The starting design is a helical minibinder of 63 residues, set against an actinomycete protein of the alkyl hydroperoxide reductase/thiol-specific antioxidant/Mal allergen family. All structures and binding changes here are computed predictions, not experimental observations.

Target sequence: MKRILAAVLASVCVLAGCSTGNDAVSQGSNFEFVAPGGKTDILYEGADRQPIPNLSGDDLMTEGKTISVADYAGKVVVINIWGQWCAPCRTEAPELEKLYLAHQANGVQVLGLDVRDDDRSAPQDFVRNRQLTYPSIYDPPGRSLLQLSGYPRNVVPSTIILDKQQRVAAVYLRSILASDIEPVVQRLAAE

Starting binder: MTLEEALEKGQFDQELFDLIAKELGIDVDEVSRLYLKHRKEFGDGYEEFNRKMYEYFKKIVAQ

Co-folded model of the target and the binder:
Amino acid sequence: MKRILAAVLASVCVLAGCSTGNDAVSQGSNFEFVAPGGKTDILYEGADRQPIPNLSGDDLMTEGKTISVADYAGKVVVINIWGQWCAPCRTEAPELEKLYLAHQANGVQVLGLDVRDDDRSAPQDFVRNRQLTYPSIYDPPGRSLLQLSGYPRNVVPSTIILDKQQRVAAVYLRSILASDIEPVVQRLAAE
Amino acid sequence: MTLEEALEKGQFDQELFDLIAKELGIDVDEVSRLYLKHRKEFGDGYEEFNRKMYEYFKKIVAQ
């Protein structure tokens, strides 16, 4: 004599949830660098911002300490791909330091990715001589960049800017001044 | 690689800067400084960018 009716409607929603597995599969393994051909400055908005793979490696200045991009979750991250052998890298490094000092208190991190320096002491000496205060990953073979499918690994310097959700929001395939990227960095910090 | 081949390749890299420095008879660090000083004159297209940069530097070096 008791009406048992409402339990049947709850089971239908479970079947719909299974179709969302595509997002989980595609997020971790499917980064693809997308750029308008021939552009040095690239901005990504909304859904065009892709999560960056976790780039990690040995700390240039503290041998045996691992640092990674994921360590800076919640911050705007300016990733600078450089080498001490690279003249335009050497010229831009003070500008990245200027940017870092001006914006670190506003949740902006600068992270170098030192590539093609087979002798570790040379980039260490550069960092000391230029009094750079931001960390770098030491990655002579540039293995971290292999995770960035289609990224132009031979363009050094280059700069990747992440939003606070670790998504690629900008790329600069050239050397920069702090003033070139400061508006983008400030906008991303305010999002 | 020749300078013309590097300009057509359109990549911003050390090899391009070395070739420009050699052609103009100036230090590669000076090429790097001239780039940052004058970069807004060059646009953002890689082939147009590199060729505009080289032609601009050629003018200011030659006077």

The binder's F12, Q14 and F17 gather around target residues W85 to P88. Its third helix runs past target R90 and T91 toward R174 to D180, while binder D44 and Y46 meet the target's G38 to T40 loop. Each round mutates the working design, the best one up to that point.

Round 1 tries Q14I/V28L, which seems in the model to hurt binding badly. No reliable pose emerges. Isoleucine lacks the amide with which Q14 hydrogen-bonds to the backbone of target A87, and leucine may crowd that same alanine, so either could be responsible.

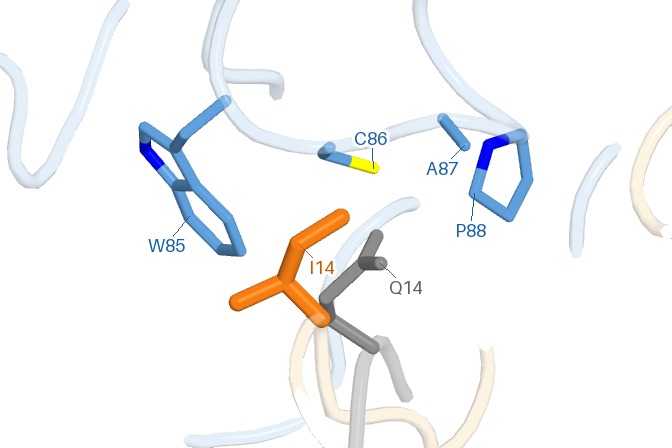
Q14I near target W85 to P88, with the old side chain gray, the new one orange and the target's residues blue. Each close-up shows one of several predicted models, with close polar atoms joined by dashes; the discussion ignores those that don't recur across predictions.

Round 2 brings R39H/G45N, and the predicted consequence for complex formation is a gain. Histidine exchanges arginine's salt bridge with target D180 for a hydrogen bond and removes a positive charge near target R174. Binder N45 only grazes the target, while F49 now reaches target T40. Neither mutation can be credited alone, and both are carried forward.

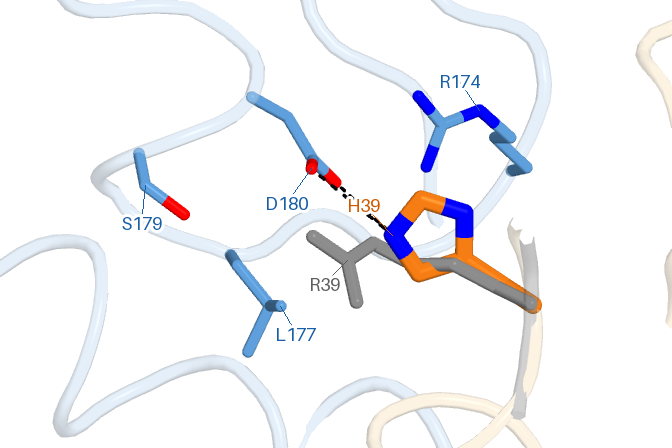
R39H with target R174, L177, S179 and D180.

In round 3, L36S outperforms the working design in the prediction and is kept. Leucine lies against target T91, E92 and S175 to L177, whereas serine scarcely reaches the surface. Binder S32 gains a hydrogen bond to the backbone of target A87, and Y35 gains one to target R174. Less bulk may let the third helix settle into these polar contacts.

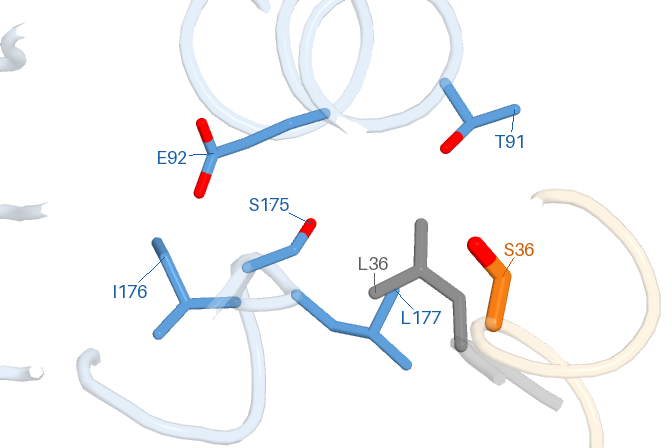
L36S with target T91, E92 and S175 to L177.

When round 4 puts Y35Q/D44E into the binder, predicted affinity falls steeply. Glutamine still hydrogen-bonds to target S175 but loses tyrosine's link to R174. Glutamate keeps the backbone bond to target T40, yet gives up the salt bridge with K39 and approaches the like-charged D41. Keeping a charge does not guarantee keeping its partner.

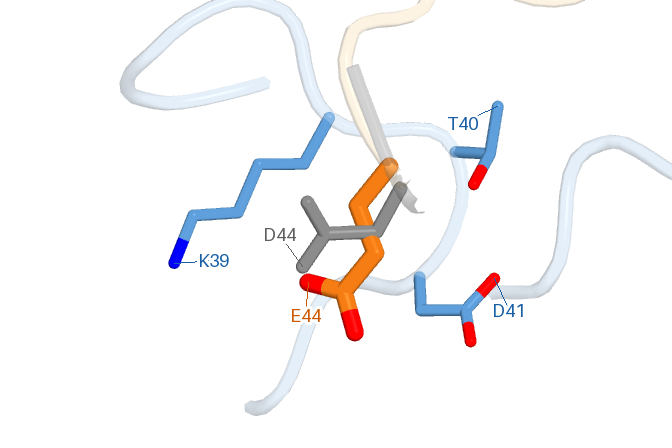
D44E beside target K39, T40 and D41.

F12E, in round 5, appears to damage modelled binding severely. Phenylalanine nestles among target P88, P157, R174 and S175, and with glutamate the complex has no dependable arrangement. The site probably prefers a broad nonpolar ring, despite the nearby arginine.

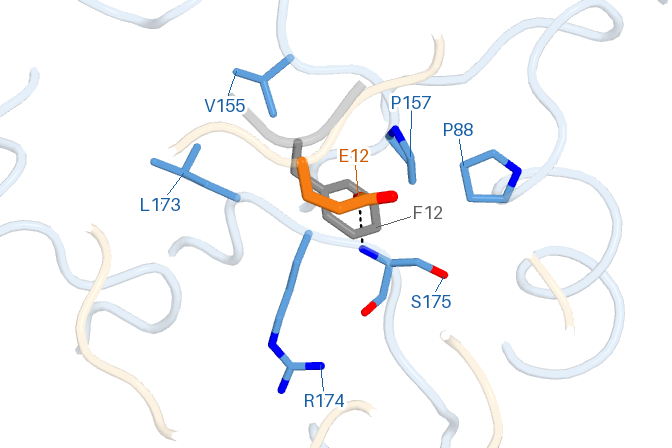
F12E among target P88, P157, R174 and S175.

For E47R/F49Y in round 6, the computed result is a large loss. Binder position 47 goes from brushing target G38 to making no lasting contact, and tyrosine meets target T40 and R174 just as phenylalanine does. Binder S32 slips off target T91, but these small shifts do not explain the size of the loss.

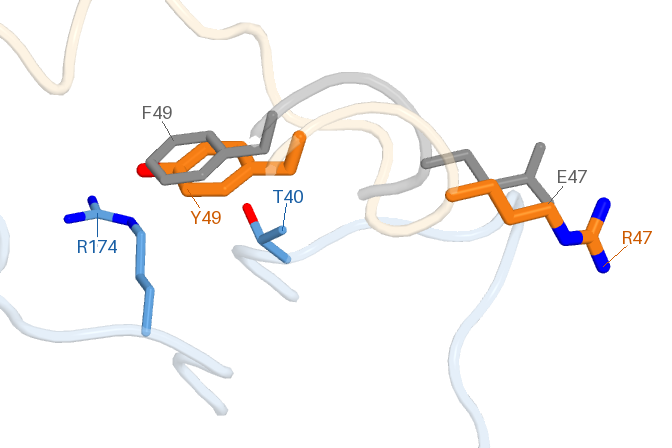
E47R/F49Y, shown with target T40 and R174.

Round 7's S32K is predicted to fall far short of the working design. Serine fits against target T91 and bonds to the A87 backbone, while the lysine variant cannot be placed with confidence. A long, charged side chain probably finds too little room on this face of the third helix.

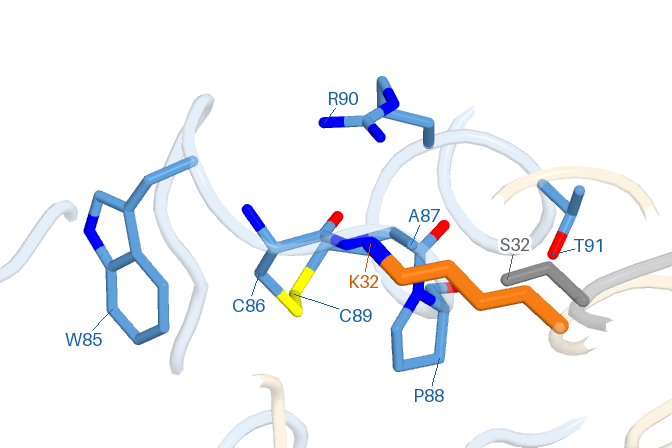
S32K laid onto the earlier pose, near target W85 to T91.

With F12L/Y46N in round 8, expected affinity drops sharply. The binder adopts a different pose, with L12 against target R143 and L146, and N46 bonding to target P141 and R143. The new contacts evidently fail to replace those of F12 around target P88 and of Y46 along target G38 to T40.

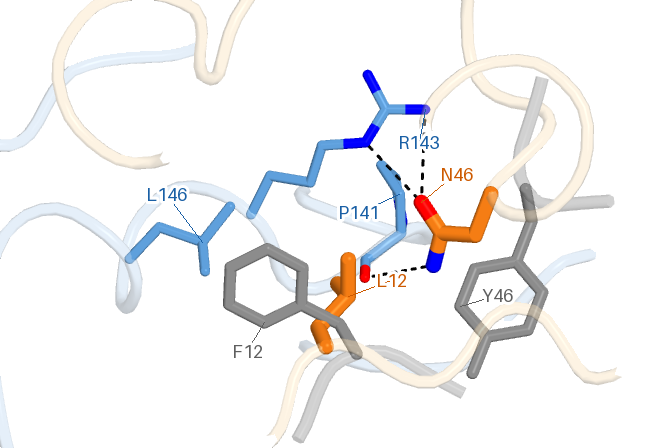
F12L/Y46N near target P141, R143 and L146, with the old binder laid onto the new pose.

Round 9 tests V28Y/D29E, which looks highly harmful to predicted binding and leaves the pose uncertain. Tyrosine may be too large where valine touches target A87, and lengthening aspartate may misalign its salt bridge with target R90.

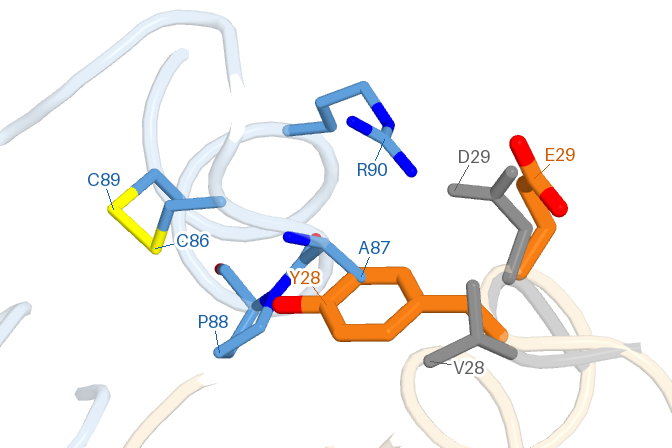
V28Y/D29E laid onto the earlier pose, near target A87 and R90.

In round 10, Q11Y/Q14Y means a heavy loss for modelled complex formation. Y11 adds contact with target P152 and V155. Y14 stays against target W85 and reaches R116 and N154, but abandons C86 and the A87 backbone bond. That bond may be worth more than the added aromatic surface.

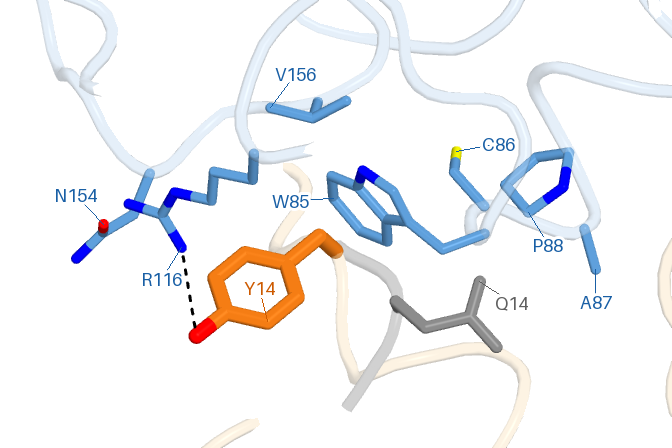
Q14Y with target W85 to P88, R116 and N154.

The F12H/S36A variant of round 11 is computed to trail the working design by a wide margin. Alanine, like serine, only skims target T91 and L177. Histidine keeps target R174 and reaches T40, but leaves P88, P157 and S175. Losing the proline contacts is the likelier cause, though the pair is not separated.

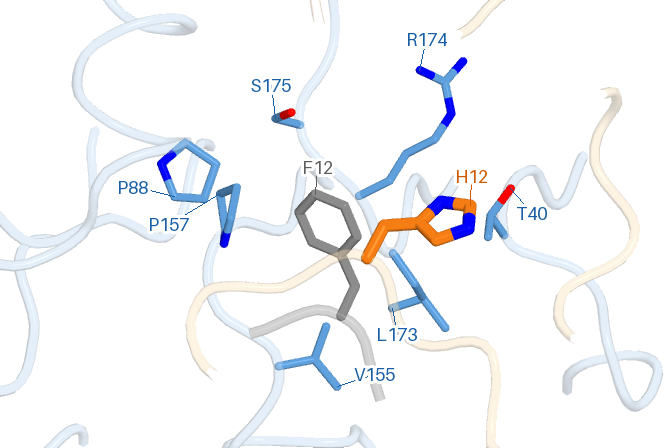
F12H with target T40, P88, P157, R174 and S175.

When F17L/N45T goes in at round 12, predicted affinity plunges and no clear pose remains. Leucine removes the ring that lies against target P88, while threonine places a branched side chain in the binder loop beside target G38. Either could unsettle the fit.

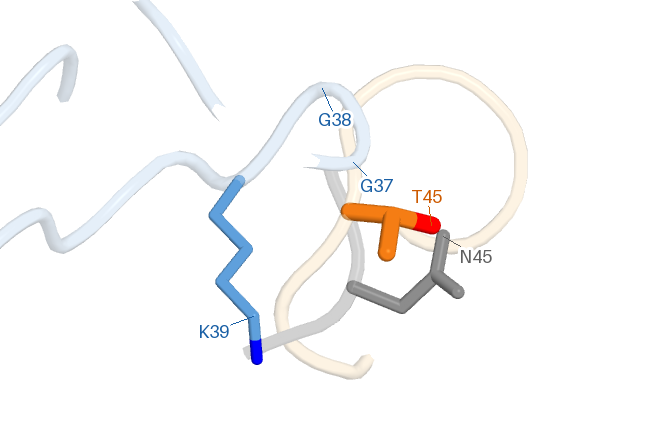
N45T beside target G37, G38 and K39.

Round 13 introduces F17W/S36P, which the model suggests greatly weakens binding. The binder's placement becomes unreliable. Tryptophan may overfill the space at target P88, and proline, lacking a backbone NH, may distort the third helix.

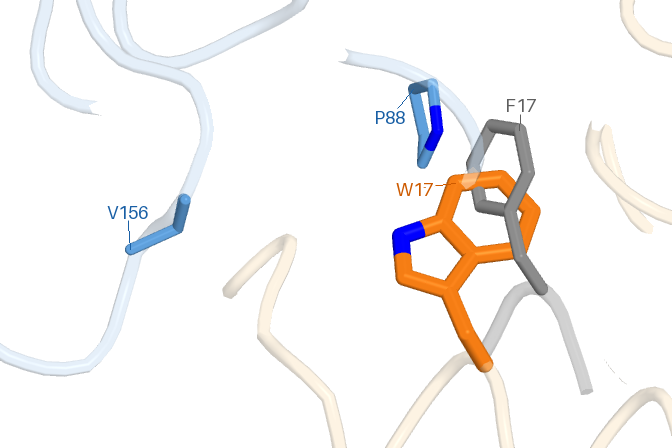
F17W near target P88 and V156.

The predicted effect of F12L/Y35H in round 14 is a major loss, with no settled pose. Leucine is nonpolar but lacks phenylalanine's flat face for the target prolines. Histidine is shorter than tyrosine and may not span the distance to target R174 and S175.

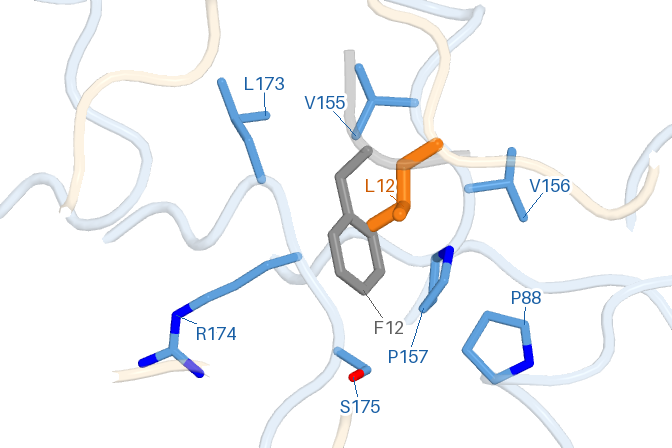
F12L among target P88, P157, R174 and S175.

In round 15, S36F/H39P performs far below the working design in the calculation and yields no trustworthy complex. Phenylalanine restores bulk where removing it helped. Proline cannot reproduce histidine's hydrogen bond to target D180 and may also bend the helix.

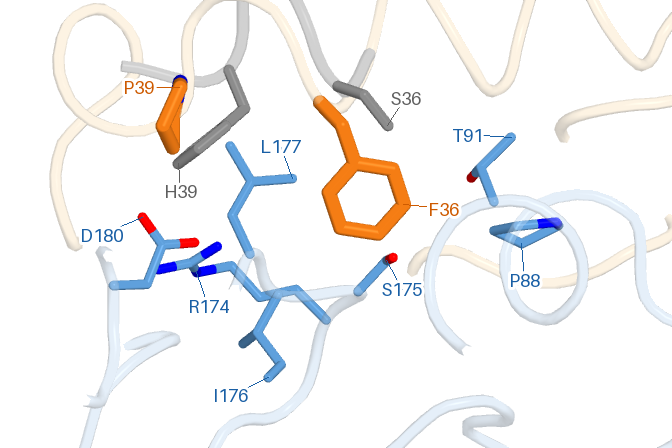
S36F/H39P laid onto the earlier pose, near target T91, L177 and D180.

Adding F12H/D29G in round 16 lowers expected affinity drastically, leaving the pose unresolved. Histidine puts a smaller, polar ring beside target P88 and P157. Glycine removes the acid that pairs with target R90 and tends to loosen a helix.

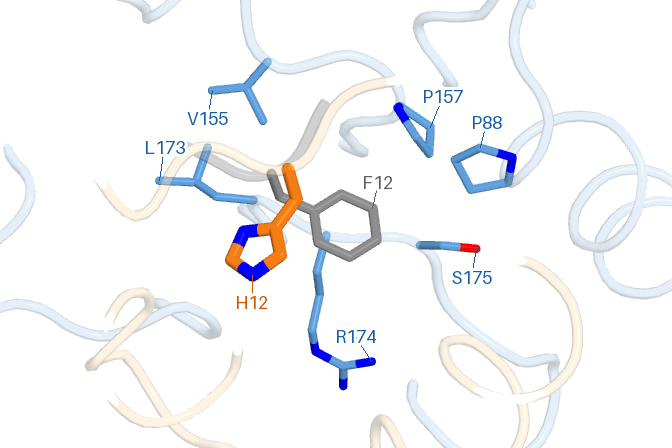
F12H laid onto the earlier pose, near target P88, P157 and R174.

Round 17 applies D13N/H39R, which seems to help predicted binding, and both mutations are kept. Aspartate makes only slight contact with target N154, whereas asparagine, which can donate a hydrogen bond, engages its backbone. Arginine restores the salt bridge with target D180 and bonds to S179, despite lying near R174. Since the opposite swap accompanies the gain in round 2, neither round shows which residue is better at binder position 39.

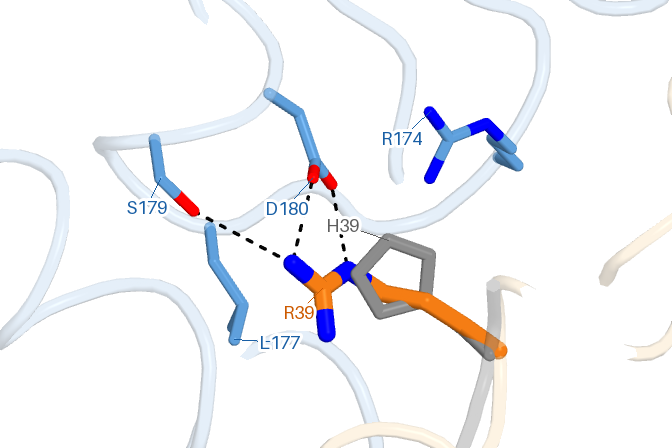
H39R with target R174, L177, S179 and D180.

For R39E/F49Y in round 18, the forecast is a severe loss of complex formation, with no convincing pose. Glutamate replaces the partner of target D180 with a charge likely to repel it. F49Y, beside target T40 and R174, also features in the loss of round 6, so charge reversal cannot take all the blame.

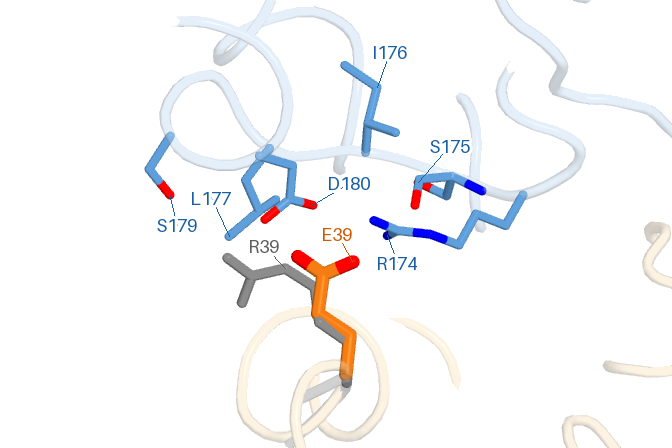
R39E laid onto the earlier pose, near target R174, L177, S179 and D180.

The best design overall comes from round 17. It differs from the start by D13N/L36S/G45N, with position 39 back at arginine. Its interface is modelled with confidence, and its predicted binding is far better than the starting design's.

Final binder: MTLEEALEKGQFNQELFDLIAKELGIDVDEVSRLYSKHRKEFGDNYEEFNRKMYEYFKKIVAQ

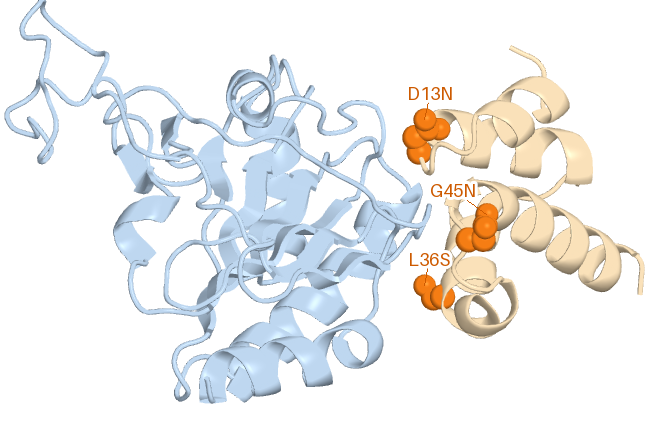
The final complex, with the target pale blue, the binder pale orange and the side chains that differ from the start as orange spheres.

The predictions favor a binder that combines aromatic rings with closely fitted polar groups. Binder F12 covers target P88 and P157, F17 also rests against P88, and Y46 and F49 lie along the target loop around T40. Binder N13, Q14, S32 and Y35 hydrogen-bond to the target backbone at N154, A87 and S175. Short acids at binder positions 29 and 44 pair with target R90 and K39, while position 39 offers arginine or histidine to target D180. On the third helix, serine is favored at both 32 and 36.

Single mutations give the firmest guidance: avoid glutamate at binder position 12, lysine at 32 and leucine at 36. Paired mutations argue more tentatively against other replacements of F12, resizing the side chains at 17, 28 and 35, lengthening the acids, adding a hydroxyl at 49, placing proline in the third helix, or setting a negative charge opposite target D180.